# A nanobody against a Chryseobacterium sorting-domain protein

An aspartate on one of the target's strands offers its negative charge to an approaching binder, with a second aspartate and a tyrosine close by. The target is a secretion system C-terminal sorting domain-containing protein from Chryseobacterium, possibly just one domain of it. Every structure and verdict on binding here comes from computation, not experiment.

Target sequence: MNTVNQTDILIYPNPVKSILNVKNVSKKAKYTIYSAAGQVISSGVILNNKIDVSRLINGLYVIDIDDVQGTAQRKFIKE

Starting nanobody: QVQLVESGGGLVQAGGSLRLSCAASGRTSSIARMGWFRQAPGKERESVAAISIVLGNPHYADSVKGRFTISRDNSKNTVYLQMNSLKPEDTAVYYCAARRRFNFKPAGYYDYWGQGTQVTVSS

Structure prediction before any mutation:
Amino acid sequence: MNTVNQTDILIYPNPVKSILNVKNVSKKAKYTIYSAAGQVISSGVILNNKIDVSRLINGLYVIDIDDVQGTAQRKFIKE
Amino acid sequence: QVQLVESGGGLVQAGGSLRLSCAASGRTSSIARMGWFRQAPGKERESVAAISIVLGNPHYADSVKGRFTISRDNSKNTVYLQMNSLKPEDTAVYYCAARRRFNFKPAGYYDYWGQGTQVTVSS
């Protein structure tokens, strides 16, 4: 099992207001968003390379991306 | 902190089956992913299988696909590795590992490791 190259998966913008874009993922990619306290905020399938984060309270978050070739974790700031 | 304790290893004949368990304790709500690694004598440690604790999505090394199944029981903070159709080349020490929700190191990096359990497959 090869290590996933973390530079291949990109999230933007950061900071983000409403829509978090996720580049270099397959159509089967899933995500989990955790708060700074470690709570599960949301999870699901990444549709059209986008995740609606408009309802999140401002702050620091982690997104765990789970795709067919491997996984990646990225931090982002919601404003 | 998280502690990981493996069990279920042993000696089995080729074609047989074993089920490994890994019980997690401590701050288990901090875990995003758990996995199994193995190391045979004279070889580098290799990833075998991993599972997302929240999503339940499994990932497998090509060498074990179709033979091994990883699963989780979140109520017991435990993951399992069902190993079927075992071959002598599966002989190794099997390690459980856990990756935190706030770990930004490369995807293969795991924060916590068990002590390992020996699996020996005789021909």

Numbering runs sequentially along each chain, not by an antibody scheme. The aspartate is the target's Asp66, which, like Asp64, forms a salt bridge with the binder's Arg33. The nanobody's CDR2 loop lies alongside, while CDR3 reaches the target's Tyr34, Val62 and Gln73. Each mutant is built on the incumbent, the best design so far, and compared with it. Substitutions are always in the nanobody.

## The flanks of CDR3

The first mutant has aspartate in place of Gly108, which grazes the target's Thr3. Predicted binding is about the same, so glycine stays. The aspartate finds no lasting partner, and contacts elsewhere are both gained and lost.

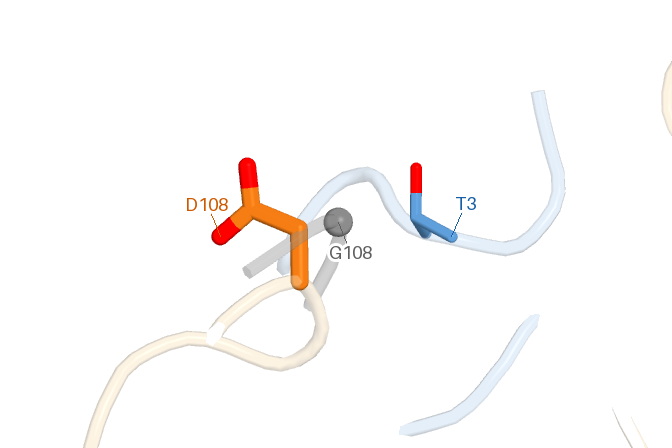
Aspartate in place of Gly108 near the target's Thr3, with the old residue gray, the new one orange and the target's residues blue. These views use one predicted model apiece and draw its polar contacts as dashes; the text goes by what most predictions agree on, which may be fewer bonds.

Next come leucine in place of Arg100, whose backbone hydrogen-bonds to the target's Gln73, and serine in place of Ala107, which brushes the target's Val4 and Thr71. The modelled interface improves, and this mutant becomes the incumbent. Leu100 keeps the backbone bond, which needs no particular side chain, and Ser107 settles against Thr71. Neither substitution can be credited separately.

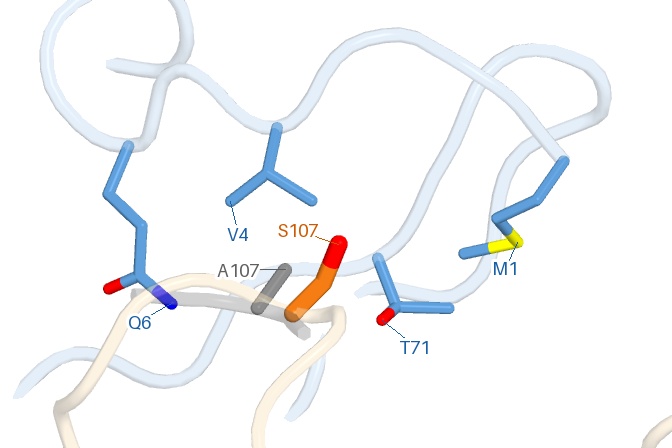
Serine in place of Ala107, with the target's Val4 and Thr71.

Aspartate in place of Gly108 returns on this new background, where the glycine has no persistent target contact. This time the modelled interface deteriorates sharply. The aspartate has no partner either, so the contacts do not explain the difference.

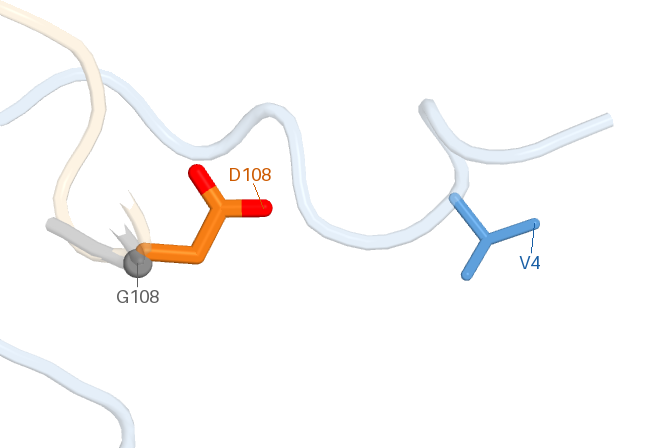
Aspartate in place of Gly108, near the target's Val4.

Another mutant pairs isoleucine in place of Leu55, a CDR2 residue resting on the target's Lys30 and Asp66, with glutamate in place of Ser107, beside the target's Thr71. It is a much poorer predicted binder. The pose shifts: Ile55 meets the target's Lys30 and Tyr31, while Glu107 bonds to the backbone of its Gln73 and forms a salt bridge with its Arg74. The binder's Arg33, however, loses its bridge to Asp66. The new charge pair may come at the cost of the established fit.

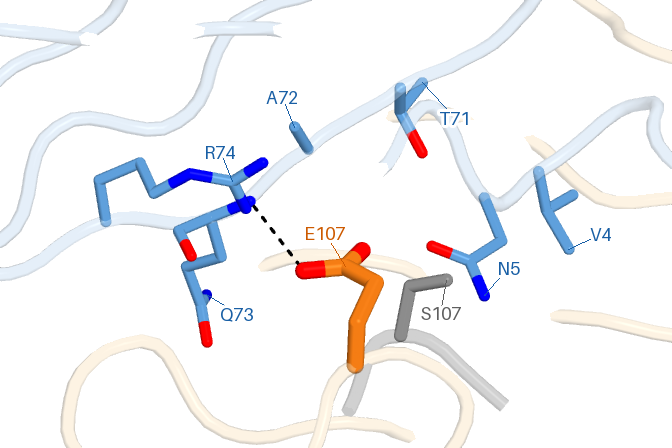
Glutamate in place of Ser107, with the old binder laid onto the new pose and the target's Gln73 and Arg74 shown.

## Around the target's Val62 and Tyr34

The binder's Phe102 lies against the target's Ala36, Gly38 and Val62, while its neighbour Asn103 skims the target's Gln73. With asparagine in place of Phe102 and proline in place of Asn103, predicted binding falls steeply, and no reliable pose emerges. Losing a ring from a nonpolar patch could be responsible, as could proline's constraint on the backbone.

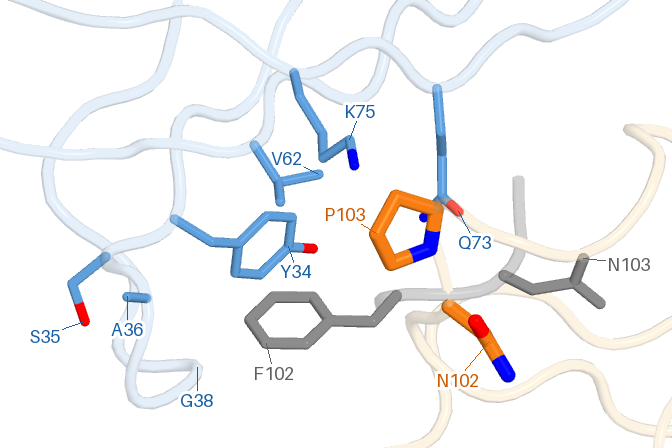
Asparagine in place of Phe102 and proline in place of Asn103, with the target's Ala36, Gly38, Val62 and Gln73.

In CDR1, tyrosine goes in place of Ala32, which makes glancing contact with the target's Tyr34, Asp64 and Gln73. The result is a far poorer predicted binder, whose position on the target is uncertain. There is probably too little room here for a large ring.

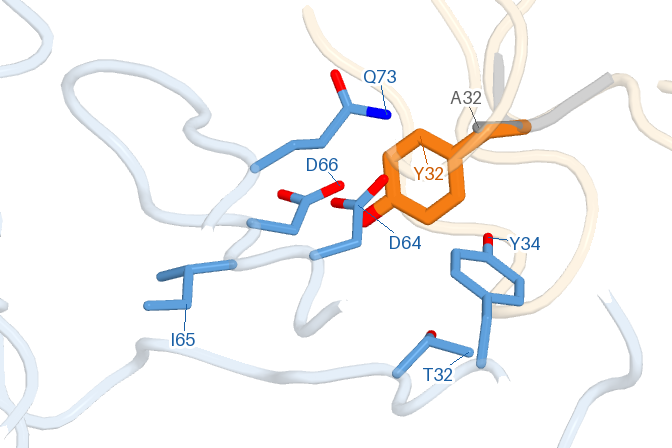
Tyrosine in place of Ala32, laid onto the earlier design's pose, with the target's Tyr34, Asp64 and Gln73.

Tryptophan in place of Phe104 enlarges a ring that sits against the target's Val62, Gln73, Arg74 and Lys75. The modelled interface deteriorates badly. In a shifted pose, the tryptophan only grazes Gln73, and the binder's Arg33 gives up its salt bridge to the target's Asp64. The larger ring apparently cannot fit where phenylalanine does.

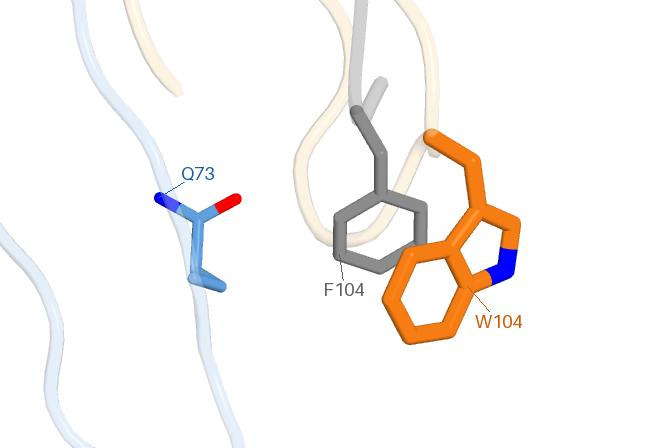
Tryptophan in place of Phe104, with the old binder laid onto the new pose and the target's Gln73 shown.

Serine in place of Asn103 changes a residue with only a light touch on the target's Gln73. The modelled interface holds steady, and the incumbent stays. Serine's contact is just as faint, suggesting that either small polar residue will do.

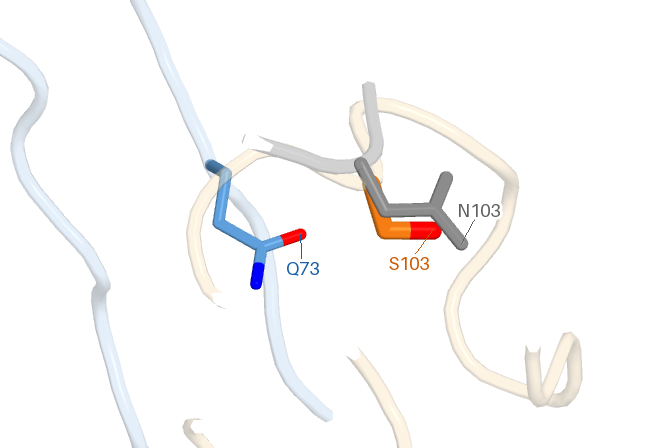
Serine in place of Asn103, beside the target's Gln73.

Leucine in place of Phe102, on the target's Ala36, Gly38 and Val62, comes with isoleucine in place of Ser107, on its Thr71. Together they make a much poorer predicted binder. Leu102 still reaches the nonpolar patch, and Ile107 adds the target's Ala72, but the binder's Leu100 and Phe104 lose their contacts with Gln73. Either change may have nudged CDR3 out of position.

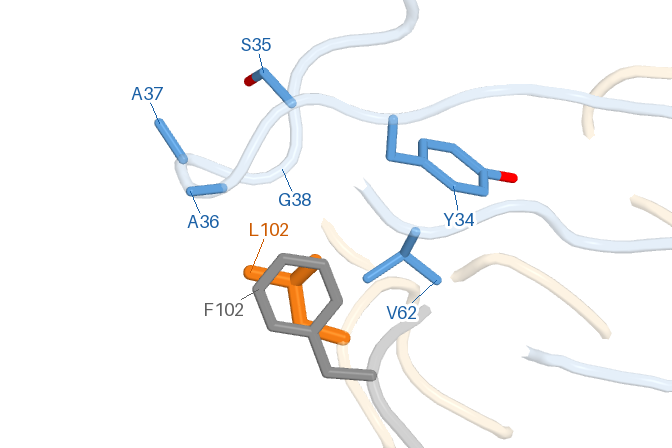
Leucine in place of Phe102, with the target's Ala36, Ala37, Gly38 and Val62.

## CDR2 by the target's Lys30, with partners in CDR3

The next mutant has proline in place of Leu55, against the target's Lys30 and Asp66, and lysine in place of Arg101, which leans on the target's Tyr34 and hydrogen-bonds to its Gly38 and Gln73. The modelled interface deteriorates markedly. Lys101 keeps the Tyr34 and Gly38 contacts but lacks the Gln73 bond, and Pro55 hardly reaches Lys30 and the target's Thr32. The lost packing is a plausible cause, though the pair leaves it unproven.

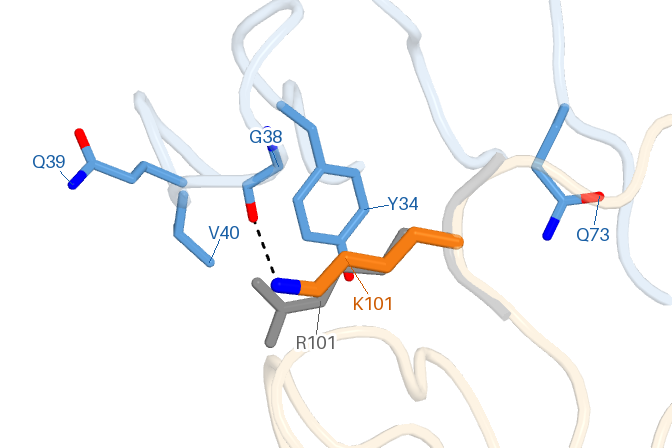
Lysine in place of Arg101, with the target's Tyr34, Gly38 and Gln73.

Phenylalanine in place of Leu55 and tryptophan in place of Asn103 add bulk where the old residues meet the target's Lys30 and Asp66 and skim its Gln73, respectively. This is a far poorer predicted binder. It cannot be placed with confidence, so crowding by either ring is only a guess.

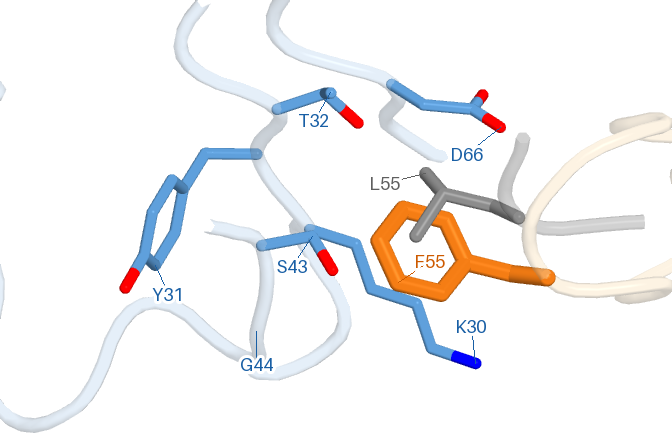
Phenylalanine in place of Leu55, with the target's Lys30, Thr32 and Asp66.

## CDR2 around the target's Asp66

Asparagine in place of Ser52 lengthens a side chain that only just reaches the target's Asp66. The mutant is a better predicted binder and takes over as incumbent. Asn52 hydrogen-bonds to Asp66, and the binder's Val54 trades the target's Thr32 for its Tyr34. The extra reach likely lets the amide donate a bond to the carboxylate that serine could not.

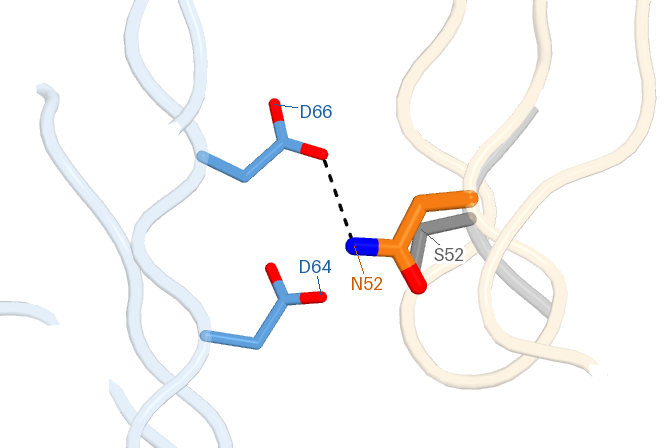
Asparagine in place of Ser52, with the target's Asp64 and Asp66.

The binder's His59 also hydrogen-bonds to Asp66, while resting on the target's Val68 and Thr71. With glutamine in place of His59, the modelled interface deteriorates severely. Glutamine bonds to the backbone of the target's Asp67 instead, and the packing disappears. Histidine's ring seems to supply both a well-aimed bond and a flat contact surface.

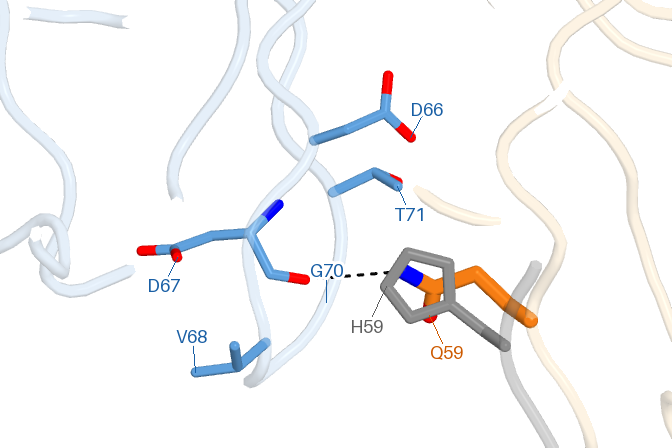
Glutamine in place of His59, with the target's Asp66, Asp67, Val68 and Thr71.

Valine in place of Leu55 shortens the side chain lying against the target's Lys30. Predicted binding drops a long way. Valine still touches Lys30 and adds Asp66, so local contacts offer little explanation, but the binder's Arg99 and Leu100 each lose a contact with the target's Gln73. Leucine's shape may help seat the whole nanobody.

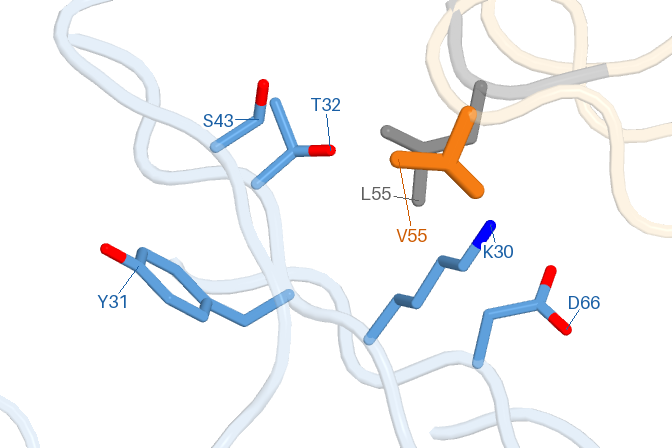
Valine in place of Leu55, with the target's Lys30 and Asp66.

Serine in place of Asn57 trims a residue that both hydrogen-bonds to the target's Asp66 and presses against it. The mutant is a poorer predicted binder. Serine scarcely reaches Asp66, and the backbone bonds from the binder's Leu100 and Arg101 to the target's Gln73 vanish. As at position 52, serine looks too short.

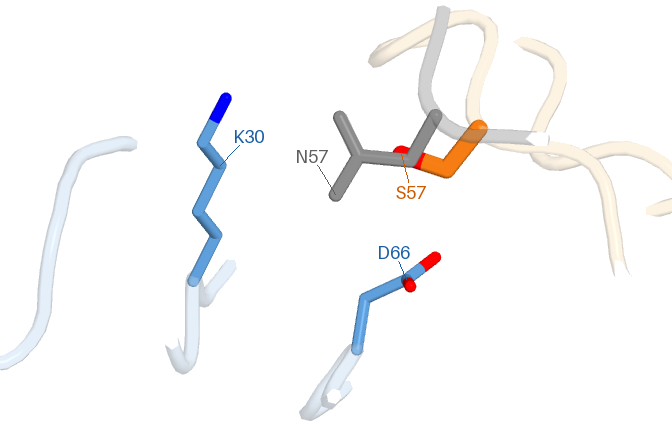
Serine in place of Asn57, with the target's Lys30 and Asp66.

## Beside the target's Tyr34, Lys30 and Thr71

Lysine in place of Arg101 now appears alone, at the position touching the target's Tyr34, Gly38 and Gln73. The modelled interface is essentially unchanged, and arginine stays. Lysine reproduces these contacts, so a long, positive side chain seems sufficient. That casts suspicion on Pro55 in the earlier pair, although the background differed.

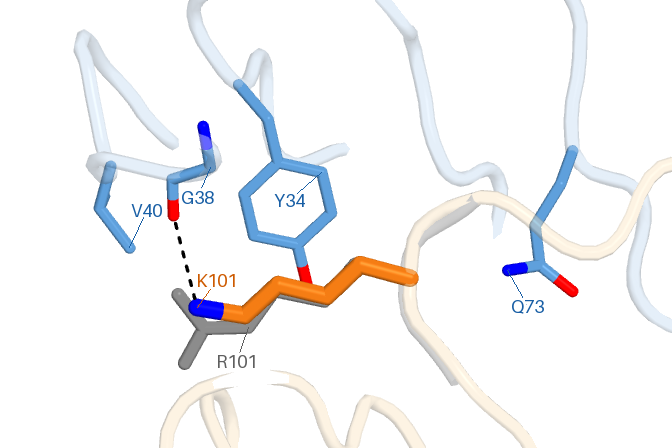
Lysine in place of Arg101, with the target's Tyr34, Gly38 and Gln73.

Valine in place of Leu55, at the target's Lys30, is combined with glutamate in place of Ser107, which now just brushes the target's Thr71. The modelled interface deteriorates, though less than with valine alone. Val55 keeps Lys30, while Glu107 hydrogen-bonds to Thr71 and touches the target's Gly70. Glutamate may offset part of valine's cost, but it is never tested alone.

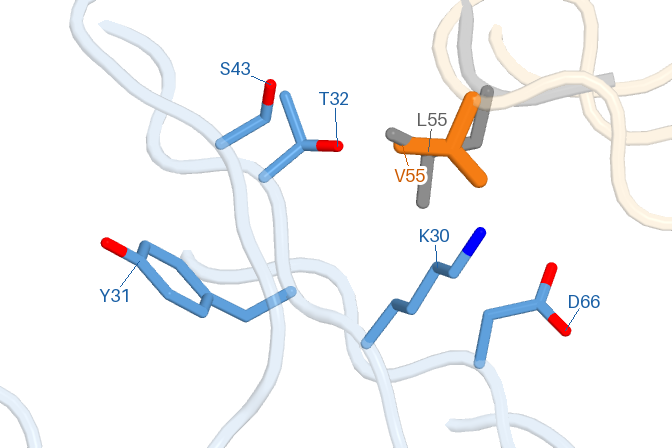
Valine in place of Leu55, with the target's Lys30 and Asp66.

## The whole interface

The best design carries asparagine in place of Ser52, leucine in place of Arg100 and serine in place of Ala107. It is a far better predicted binder than the starting nanobody, with a confidently modelled interface.

Final sequence: QVQLVESGGGLVQAGGSLRLSCAASGRTSSIARMGWFRQAPGKERESVAAINIVLGNPHYADSVKGRFTISRDNSKNTVYLQMNSLKPEDTAVYYCAARLRFNFKPSGYYDYWGQGTQVTVSS

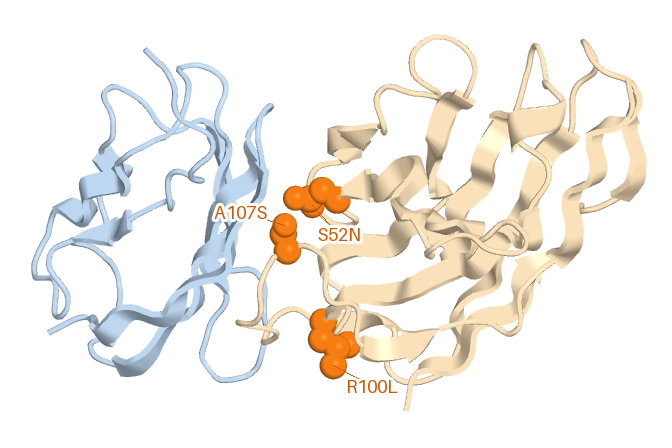
The final complex, with the target pale blue, the binder pale orange and the side chains that differ from the start as orange spheres.

## What this target wants

The predictions favor surrounding the target's Asp66 with hydrogen-bond donors that can reach it: asparagine at binder positions 52 and 57, histidine at 59, and Arg33, which also bridges to the target's Asp64. Beside them, they favor leucine at 55 against the target's Lys30, with Val54 resting on its Tyr34 and Val40.

In CDR3, the favored arrangement has phenylalanines at 102 and 104 around the target's Val62, arginine or lysine at 101 across its Tyr34, and bonds to its Gln73 from Arg99 and the backbone at 100 and 101. Position 103 accepts asparagine or serine.

The models argue against tyrosine at 32, tryptophan at 104, serine at 57, glutamine at 59 and, on the improved background, aspartate at 108. Every mutant replacing Leu55 or Phe102 also fares worse, though most carry another substitution. A new contact, even a salt bridge, is no sure predicted gain when it disturbs the network around the target's Asp66 and Gln73.